# Editing an antibody against a DNA methyltransferase

The target is methylated-DNA--[protein]-cysteine S-methyltransferase from Verrucomicrobiota.

Target sequence (residues written without a prefix): MLCYDTYVLGNLTCTYVFTDVGLVSFEPEAKATKWRPSADWRRRLDDHFSGKSKLTDFDMAGTAFQKTVWRAIADIPRGETRTYTELAQIVGKPKAARAVASACAQNPLLFVIPCHRVVAKHGLGGYKYGTALKQQLLEQELC

Starting antibody Fv (heavy chain H: and light chain L:, each numbered sequentially): VH: EVQLVESGGNLVQPGGSLRLSCEVSGFTISTYNMSWVRQAPGQGLEWLSIIYLYGDIYYAESVKDRFTISRPDSKNTLYLQMNSLRAEDTGTYFCARQNFKLSDGIDVWGQGTTVTVSS VL: DIQMTQSPSSLSASVGDRVTITCQASQDIDDELNWYQQKPGKAPKLLIYGASNLYTGVSSKFSGSGSGTHFTLTISSLQPEDIATYYCQQTYSSTKSFGGGTKVEIK

Computed backbone of the complex, before any changes:
């Protein structure tokens, strides 16, 4: 069954959806959903964002390639970055840097899967919610 | 200290099998792309196989369907199972750590183990 | 498969000479090319990664350049400790092919 809750991260109110399998979506917008409200994941998210544990239970929709890329992004440590080409080597598709970038843009679990940590070779690259937020997130992770 | 130590090289008859091992220390094997590279006596380097960090496997055409690379995570060891061995498989076999930060360059090599295929 | 052609296959030069080795790819590999040095009886070691980046601890006498299909390794002043065989390797594809090698000797 689909459940939802909101989560405050800094000055953002996010909305997330989950199942018995794991996290389905995490978005940086407060919004009402038709799904069943449930607070069951609040402690898990607190532990993840504080660094006390790492979330791995995901129920994402996507191709096998997209899911592999999202898992590889989830493994990028706080304070580190990877280029699109580096991720392509990590996921075993070295020619697929553009497809890696496309998968990053389609990340269903913003912040939880830290696509802000994926950059172009010569700059930040794109970010769905703007490069200013991407830079801010990267700078905060260096502290 | 990062080290790769190969073993299992031996004299074997054509058509035989060998299993090479590469024991890894100083890092967790599943955090890097890992390869086997061989060198026939007096010859150049030949890339044979890679197992990518997330498990995709590729082979050189010369060994495809005869060799199998594997990396059981619980053992911190890379393996190469070699079947249907031929005289041209004779050489030194290197375990190699490929580093995605270095354009997948091989930043750590083992010392090699020698395989001889002859009657 | 991407074929890597090195030239020359061997060369002989005097101490202090500038040495240039070339590597040609059968297709565009961007800058995904690495250079290795192998001394007799030893495992190879990485010199240059990503066509032009010097690996940590490697002497600045070595430099690399190129992109696309044509690449060079330069040794600015050849010394006896540089006697080795040099290999290029492409990592643009999943089949990480090597060049045939260039054996460097002192006259």
């Amino acid at each position: 069954m689909l459940c939802y809750d909101t989560y405050v991260l800094g000055n953002l109110t996010c909305t997330y959806v989950f199942t018995d399998v794991g996290l389905v979506s995490f978005e940086p917008e407060a919004k009402a959903t038709k799904w069943r409200p449930s607070a069951d994941w609040r402690r898990r998210l607190d532990d993840h964002f504080s660094g006390k544990s790492k979330l791995t239970d995901f129920d994402m929709a996507g191709t096998a390639f997209q899911k592999t890329v999202w898992r590889a992004i989830a493994d990028i440590p706080r304070g580190e970055t990877r280029t699109y080409t580096e991720l392509a080597q990590i996921v075993g598709k070295p020619k697929a840097a553009r497809a890696v970038a496309s998968a990053c843009a389609q990340n269903p679990l913003l912040f939880v899967i830290p696509c802000h940590r994926v950059v172009a070779k010569h700059g930040l690259g794109g970010y769905k919610y703007g490069t200013a937020l991407k830079q801010q997130l990267l700078e905060q992770e260096l502290c | 200290e990062v080290q790769l130590v190969e073993s299992g090289g031996n004299l074997v008859q054509p058509g035989g099998s060998l299993r090479l091992s590469c024991e890894v220390s100083g890092f967790t094997i599943s955090t890097y792309n890992m390869s086997w590279v061989r060198q026939a006596p007096g010859q150049g380097l030949e890339w044979l196989s890679i197992i990518y960090l997330y498990g995709d496997i590729y082979y050189a055409e010369s060994v495809k369907d005869r060799f199998t690379i594997s990396r059981p995570d619980s053992k911190n060891t890379l393996y190469l199972q070699m079947n249907s061995l031929r005289a041209e498989d004779t050489g030194t076999y290197f375990c190699a750590r490929q580093n995605f930060k270095l354009s997948d360059g091989i930043d750590v090599w083992g010392q090699g183990t020698t395989v001889t295929v002859s009657s | 498969d991407i074929q890597m052609t090195q030239s020359p296959s061997s060369l002989s030069a005097s101490v202090g000479d500038r040495v240039t080795i070339t590597c040609q790819a059968s297709q565009d590999i961007d800058d995904e090319l690495n250079w290795y040095q192998q001394k007799p009886g030893k495992a190879p070691k990485l010199l240059i990664y990503g066509a032009s980046n010097l690996y940590t601890g490697v002497s600045s006498k070595f430099s690399g350049s190129g992109s696309g299909t044509h690449f060079t390794l330069t040794i600015s002043s050849l010394q006896p400790e540089d006697i080795a065989t040099y290999y290029c390797q492409q990592t643009y594809s999943s089949t990480k092919s090597f060049g045939g090698g260039t054996k460097v000797e002192i006259k």

Every structure and binding change here is a computer prediction, not an observation.

1. How does H:N33S/H:Y52H/H:F100T change binding? Result: It sharply erodes predicted binding. In the starting design, H:N33 hydrogen-bonds to the backbone of target Q89, H:Y52 rests against Q89 and G92, and H:F100 covers R82 and I90. The variant cannot be placed reliably on the target, so no single edit can be blamed.

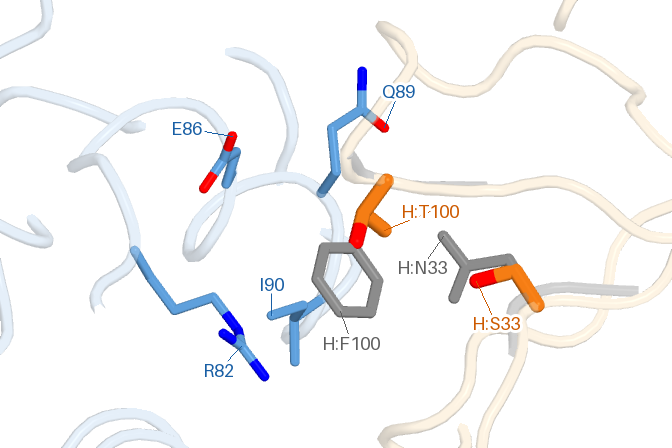
H:F100T and H:N33S overlaid on the earlier pose near R82, E86, Q89 and I90, with old side chains gray, new ones orange and target residues blue. Throughout, dashed lines are the polar contacts of just the one model drawn; the description keeps to bonds found in a majority of the models.

2. Does H:D104N/L:D31G bring stronger binding than the best design so far? Result: No, modelled binding weakens. H:N104 adds a hydrogen bond to Q89, but glycine removes the salt bridge between L:D31 and K121. The lost charge pair may outweigh the gain.

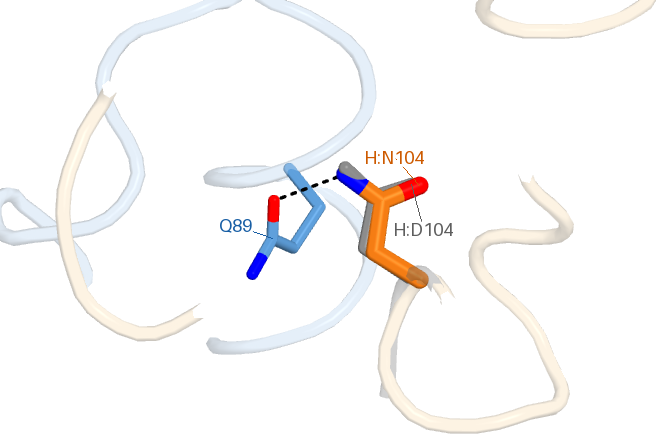
H:D104N beside target Q89.

3. What is the effect of H:D56N/H:F100L on binding? Result: Strongly negative, the prediction says. The edits remove the charge that pairs H:D56 with K93 and the ring lying on R82 and I90. No dependable structure emerges to show what the replacements do.

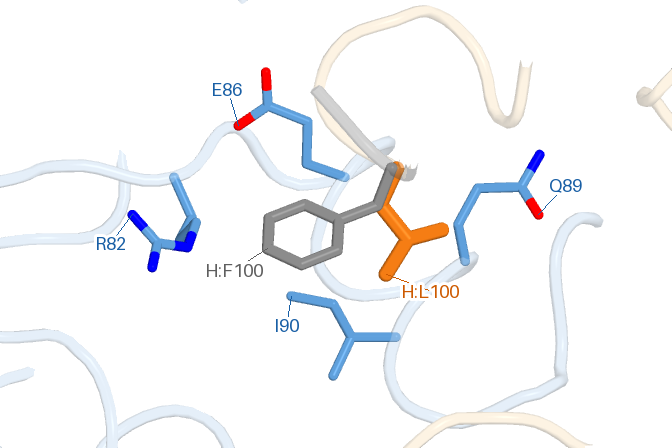
H:F100L overlaid on the earlier pose near target R82, E86, Q89 and I90.

4. Does H:Y52N/L:T91I/L:S94D push affinity up or down? Result: Far down, as computed. Beforehand, H:Y52 lies against Q89 and G92, the L:T91 backbone hydrogen-bonds to Q89, and L:S94 touches P94. The new arrangement is uncertain, though asparagine seems unlikely to replace tyrosine's broad surface.

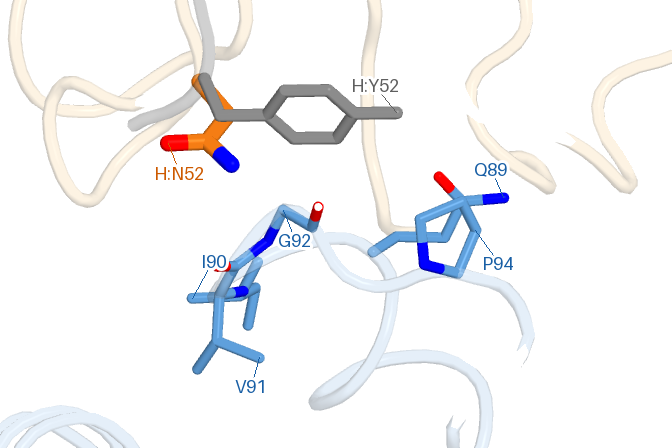
H:Y52N overlaid on the earlier pose near target Q89, G92 and P94.

5. Is H:D56H/H:D104N/L:S93W a stronger or weaker binder than the best design so far? Result: Much weaker, by prediction. The variant gives up the acid facing K93, neutralizes another beside Q89, and puts a bulky ring where serine grazes P94 and K95. With no trustworthy pose, losing negative charge near lysines is only a plausible cause.

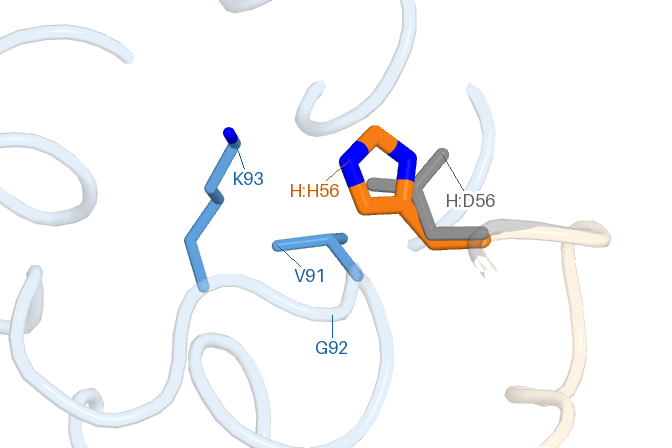
H:D56H with target V91, G92 and K93.

6. True or false: H:K101S/L:E32S/L:T91Q binds more poorly than the best design so far? Result: True, by a wide predicted margin. H:K101 normally forms a salt bridge with E86, hydrogen-bonds to the T81 backbone and lies along R82 despite their like charges. L:E32 skims T85 and Q89, and the L:T91 backbone bonds to Q89. The variant's contacts are unresolved, but serine probably lacks the reach and charge to stand in for lysine.

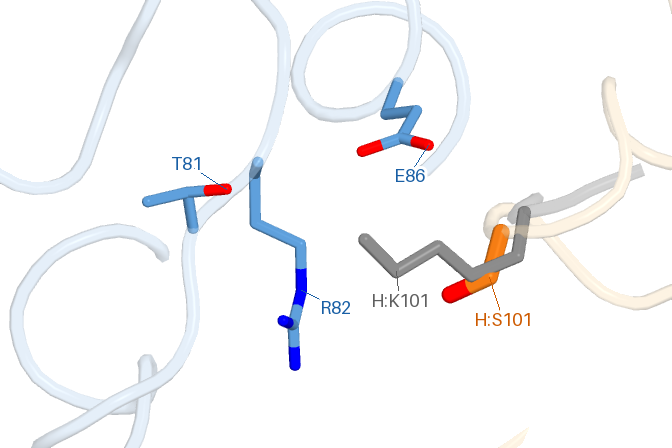
H:K101S with target T81, R82 and E86.

7. How does H:D104S/L:S93D change binding? Result: It boosts predicted binding. H:S104 hydrogen-bonds to Q89, which the aspartate merely leans on. L:D93 settles against K95, which serine hardly reaches, and an acid should suit that lysine. Either edit could be responsible, and both are carried forward.

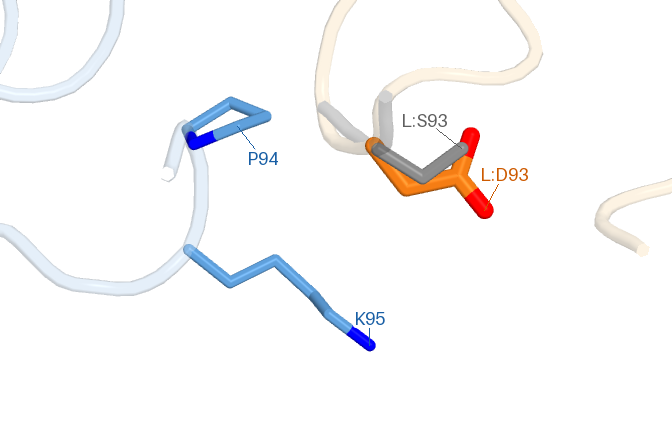
L:S93D with target P94 and K95.

8. Does H:L53V/L:Y92D bring stronger binding than the best design so far? Result: Yes, computed binding strengthens. The smaller H:V53 keeps leucine's contact with I90, while L:D92 turns simple packing against K95 into a salt bridge. That charge pair is an appealing explanation, though it is not tested alone. Both edits stay.

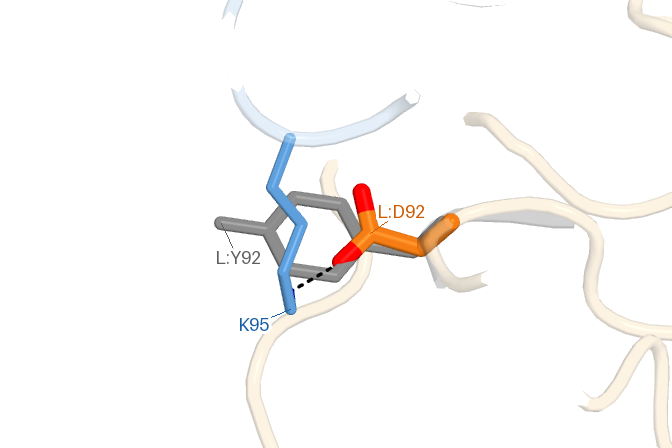
L:Y92D beside target K95.

9. What is the effect of H:Y58H/H:Q98F/H:F100V on binding? Result: Positive, according to the prediction. H:H58 loses tyrosine's hydrogen bond to K93, and neither H:Q98 nor H:F98 makes lasting contact with the target. H:V100 still meets I90 but touches E86 instead of R82. These contacts do not clearly explain the gain. All three edits are kept.

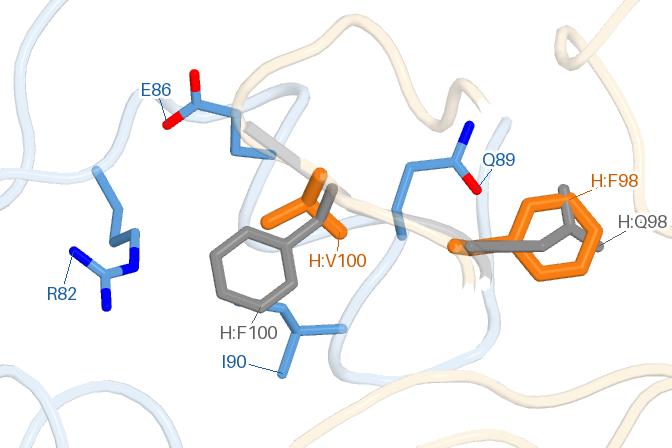
H:F100V and H:Q98F with target R82, E86, Q89 and I90.

10. Does L:D92T/L:S94N/L:K96V push affinity up or down? Result: Down, as modelled. L:N94 sits more firmly against P94 than serine does, but L:T92 loses the salt bridge to K95 and L:V96 loses the hydrogen bond to Q89. The extra packing apparently cannot repay those polar contacts.

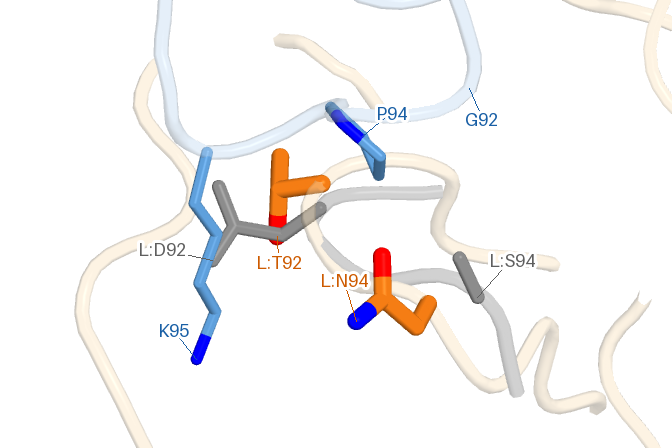
L:D92T and L:S94N with target G92, P94 and K95.

11. Is H:Y54W/H:D56Y/L:T91V a stronger or weaker binder than the best design so far? Result: Predicted to be weaker. H:W54 retains tyrosine's contacts with T68, R71, A72 and I90 and adds V91, but drops the hydrogen bond to D75. H:Y56 trades the K93 salt bridge for packing against G92 and K93, while L:V91 preserves the backbone bond to Q89. Bigger rings seem a poor exchange for specific polar partners.

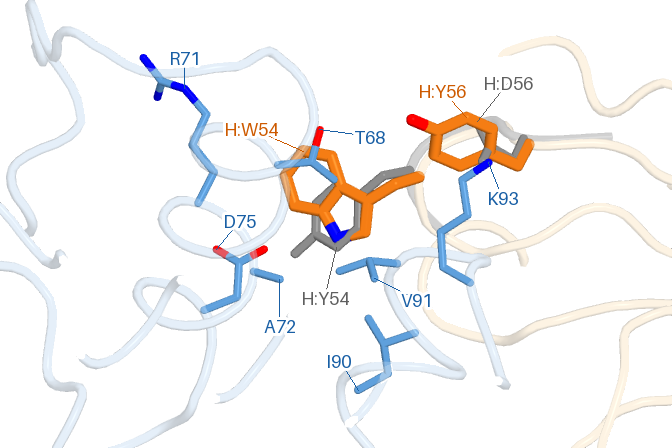
H:Y54W and H:D56Y with target R71, D75, I90, V91 and K93.

12. True or false: H:Y54F/H:S104F binds more poorly than the best design so far? Result: True, and the computed drop is large. H:F54 fills the same site as tyrosine but has no hydroxyl for D75. H:F104 presses against E86 and Q89, where serine by now only brushes Q89. Nearby, H:K101 stops packing against E86 and H:V100 gains contact with R82. The missing hydroxyl, a crowded loop or both may be responsible.

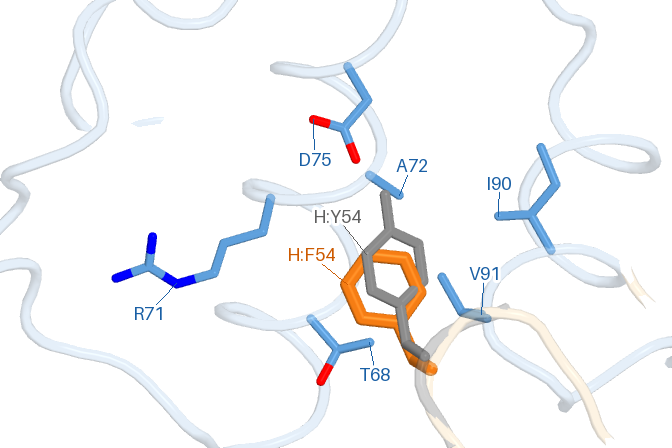
H:Y54F with target T68, R71, A72, D75 and I90.

13. How does H:Y52N/H:D56G/L:S94G change binding? Result: It severely erodes modelled binding. H:N52 keeps contact with G92 but loses Q89, H:G56 forfeits the K93 salt bridge, and L:G94 retains only a faint touch on P94. H:Y54 picks up V91 and H:K101 no longer holds its charge close to R82, but these shifts evidently do not compensate.

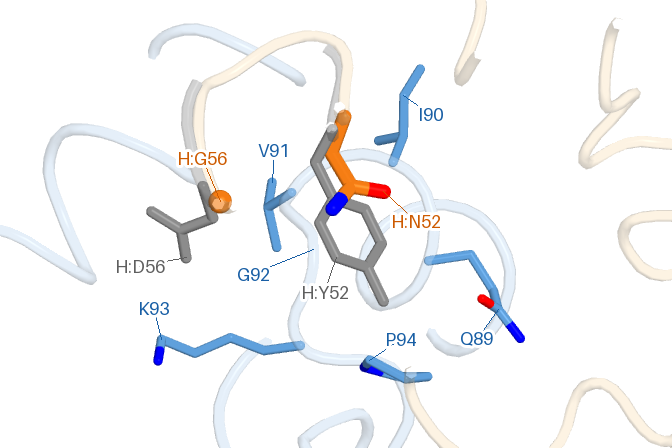
H:Y52N and H:D56G with target Q89, G92, K93 and P94.

14. Does H:Y52R/H:Y54Q bring stronger binding than the best design so far? Result: No, predicted binding weakens greatly. Flexible polar side chains replace two rings, one on Q89 and G92, the other spanning T68, R71, A72 and I90 and bonding to D75. No convincing pose is found, perhaps because so much aromatic surface disappears.

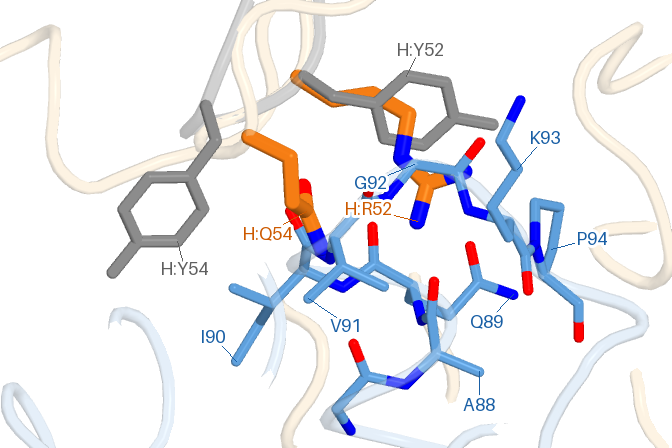
H:Y54Q and H:Y52R overlaid on the earlier pose along target L87 to P94.

15. What is the effect of H:N33D/H:V100K on binding? Result: Strongly negative, as computed. H:N33 hydrogen-bonds to the Q89 backbone, and H:V100 nestles against E86 and I90. The variant's placement is unreliable, but aspartate lacks asparagine's hydrogen-bond donor, and a charged lysine may sit badly beside nonpolar I90.

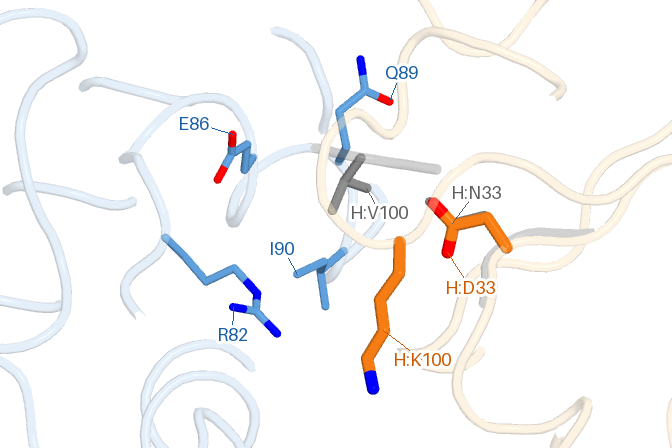
H:V100K and H:N33D overlaid on the earlier pose near target R82, E86, Q89 and I90.

The best design overall is variant 9, which carries H:L53V/H:Y58H/H:Q98F/H:F100V/H:D104S/L:Y92D/L:S93D. It is predicted to bind far better than the start, and its interface is modelled with confidence.

Final sequence: VH: EVQLVESGGNLVQPGGSLRLSCEVSGFTISTYNMSWVRQAPGQGLEWLSIIYVYGDIHYAESVKDRFTISRPDSKNTLYLQMNSLRAEDTGTYFCARFNVKLSSGIDVWGQGTTVTVSS VL: DIQMTQSPSSLSASVGDRVTITCQASQDIDDELNWYQQKPGKAPKLLIYGASNLYTGVSSKFSGSGSGTHFTLTISSLQPEDIATYYCQQTDDSTKSFGGGTKVEIK

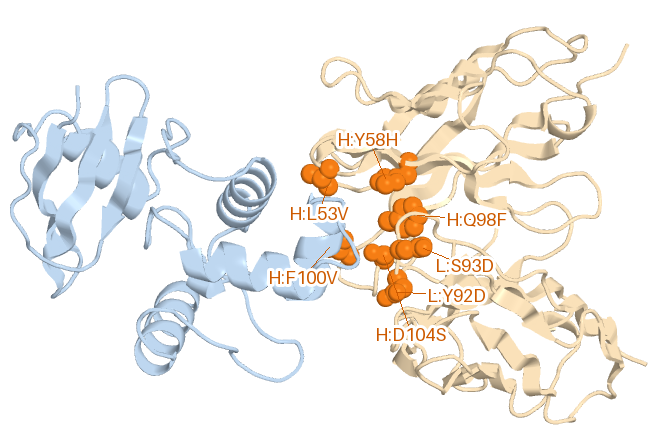
The final complex, with the target pale blue, the binder pale orange and side chains that differ from the start as orange spheres.

What does this target want from a binder? Since edits always come in groups, each preference is an inference. The predictions favor acids facing the target's loop lysines: H:D56 for K93, L:D92 and L:D93 for K95, and L:D31 for K121. H:K101 supplies the opposite charge for E86.

On the target's helices, they favor tyrosines at H:Y52, covering Q89 and neighboring G92, and at H:Y54, combining broad packing with a hydroxyl for D75. Compact nonpolar H:V53 and H:V100 suffice against I90, while H:N33, L:K96 and the L:T91 backbone surround Q89 with hydrogen bonds.

The predictions disfavor giving up salt bridges for extra packing and replacing either tyrosine. More tentatively, they argue against bulk at H:S104 and against introducing charge at H:N33 or H:V100.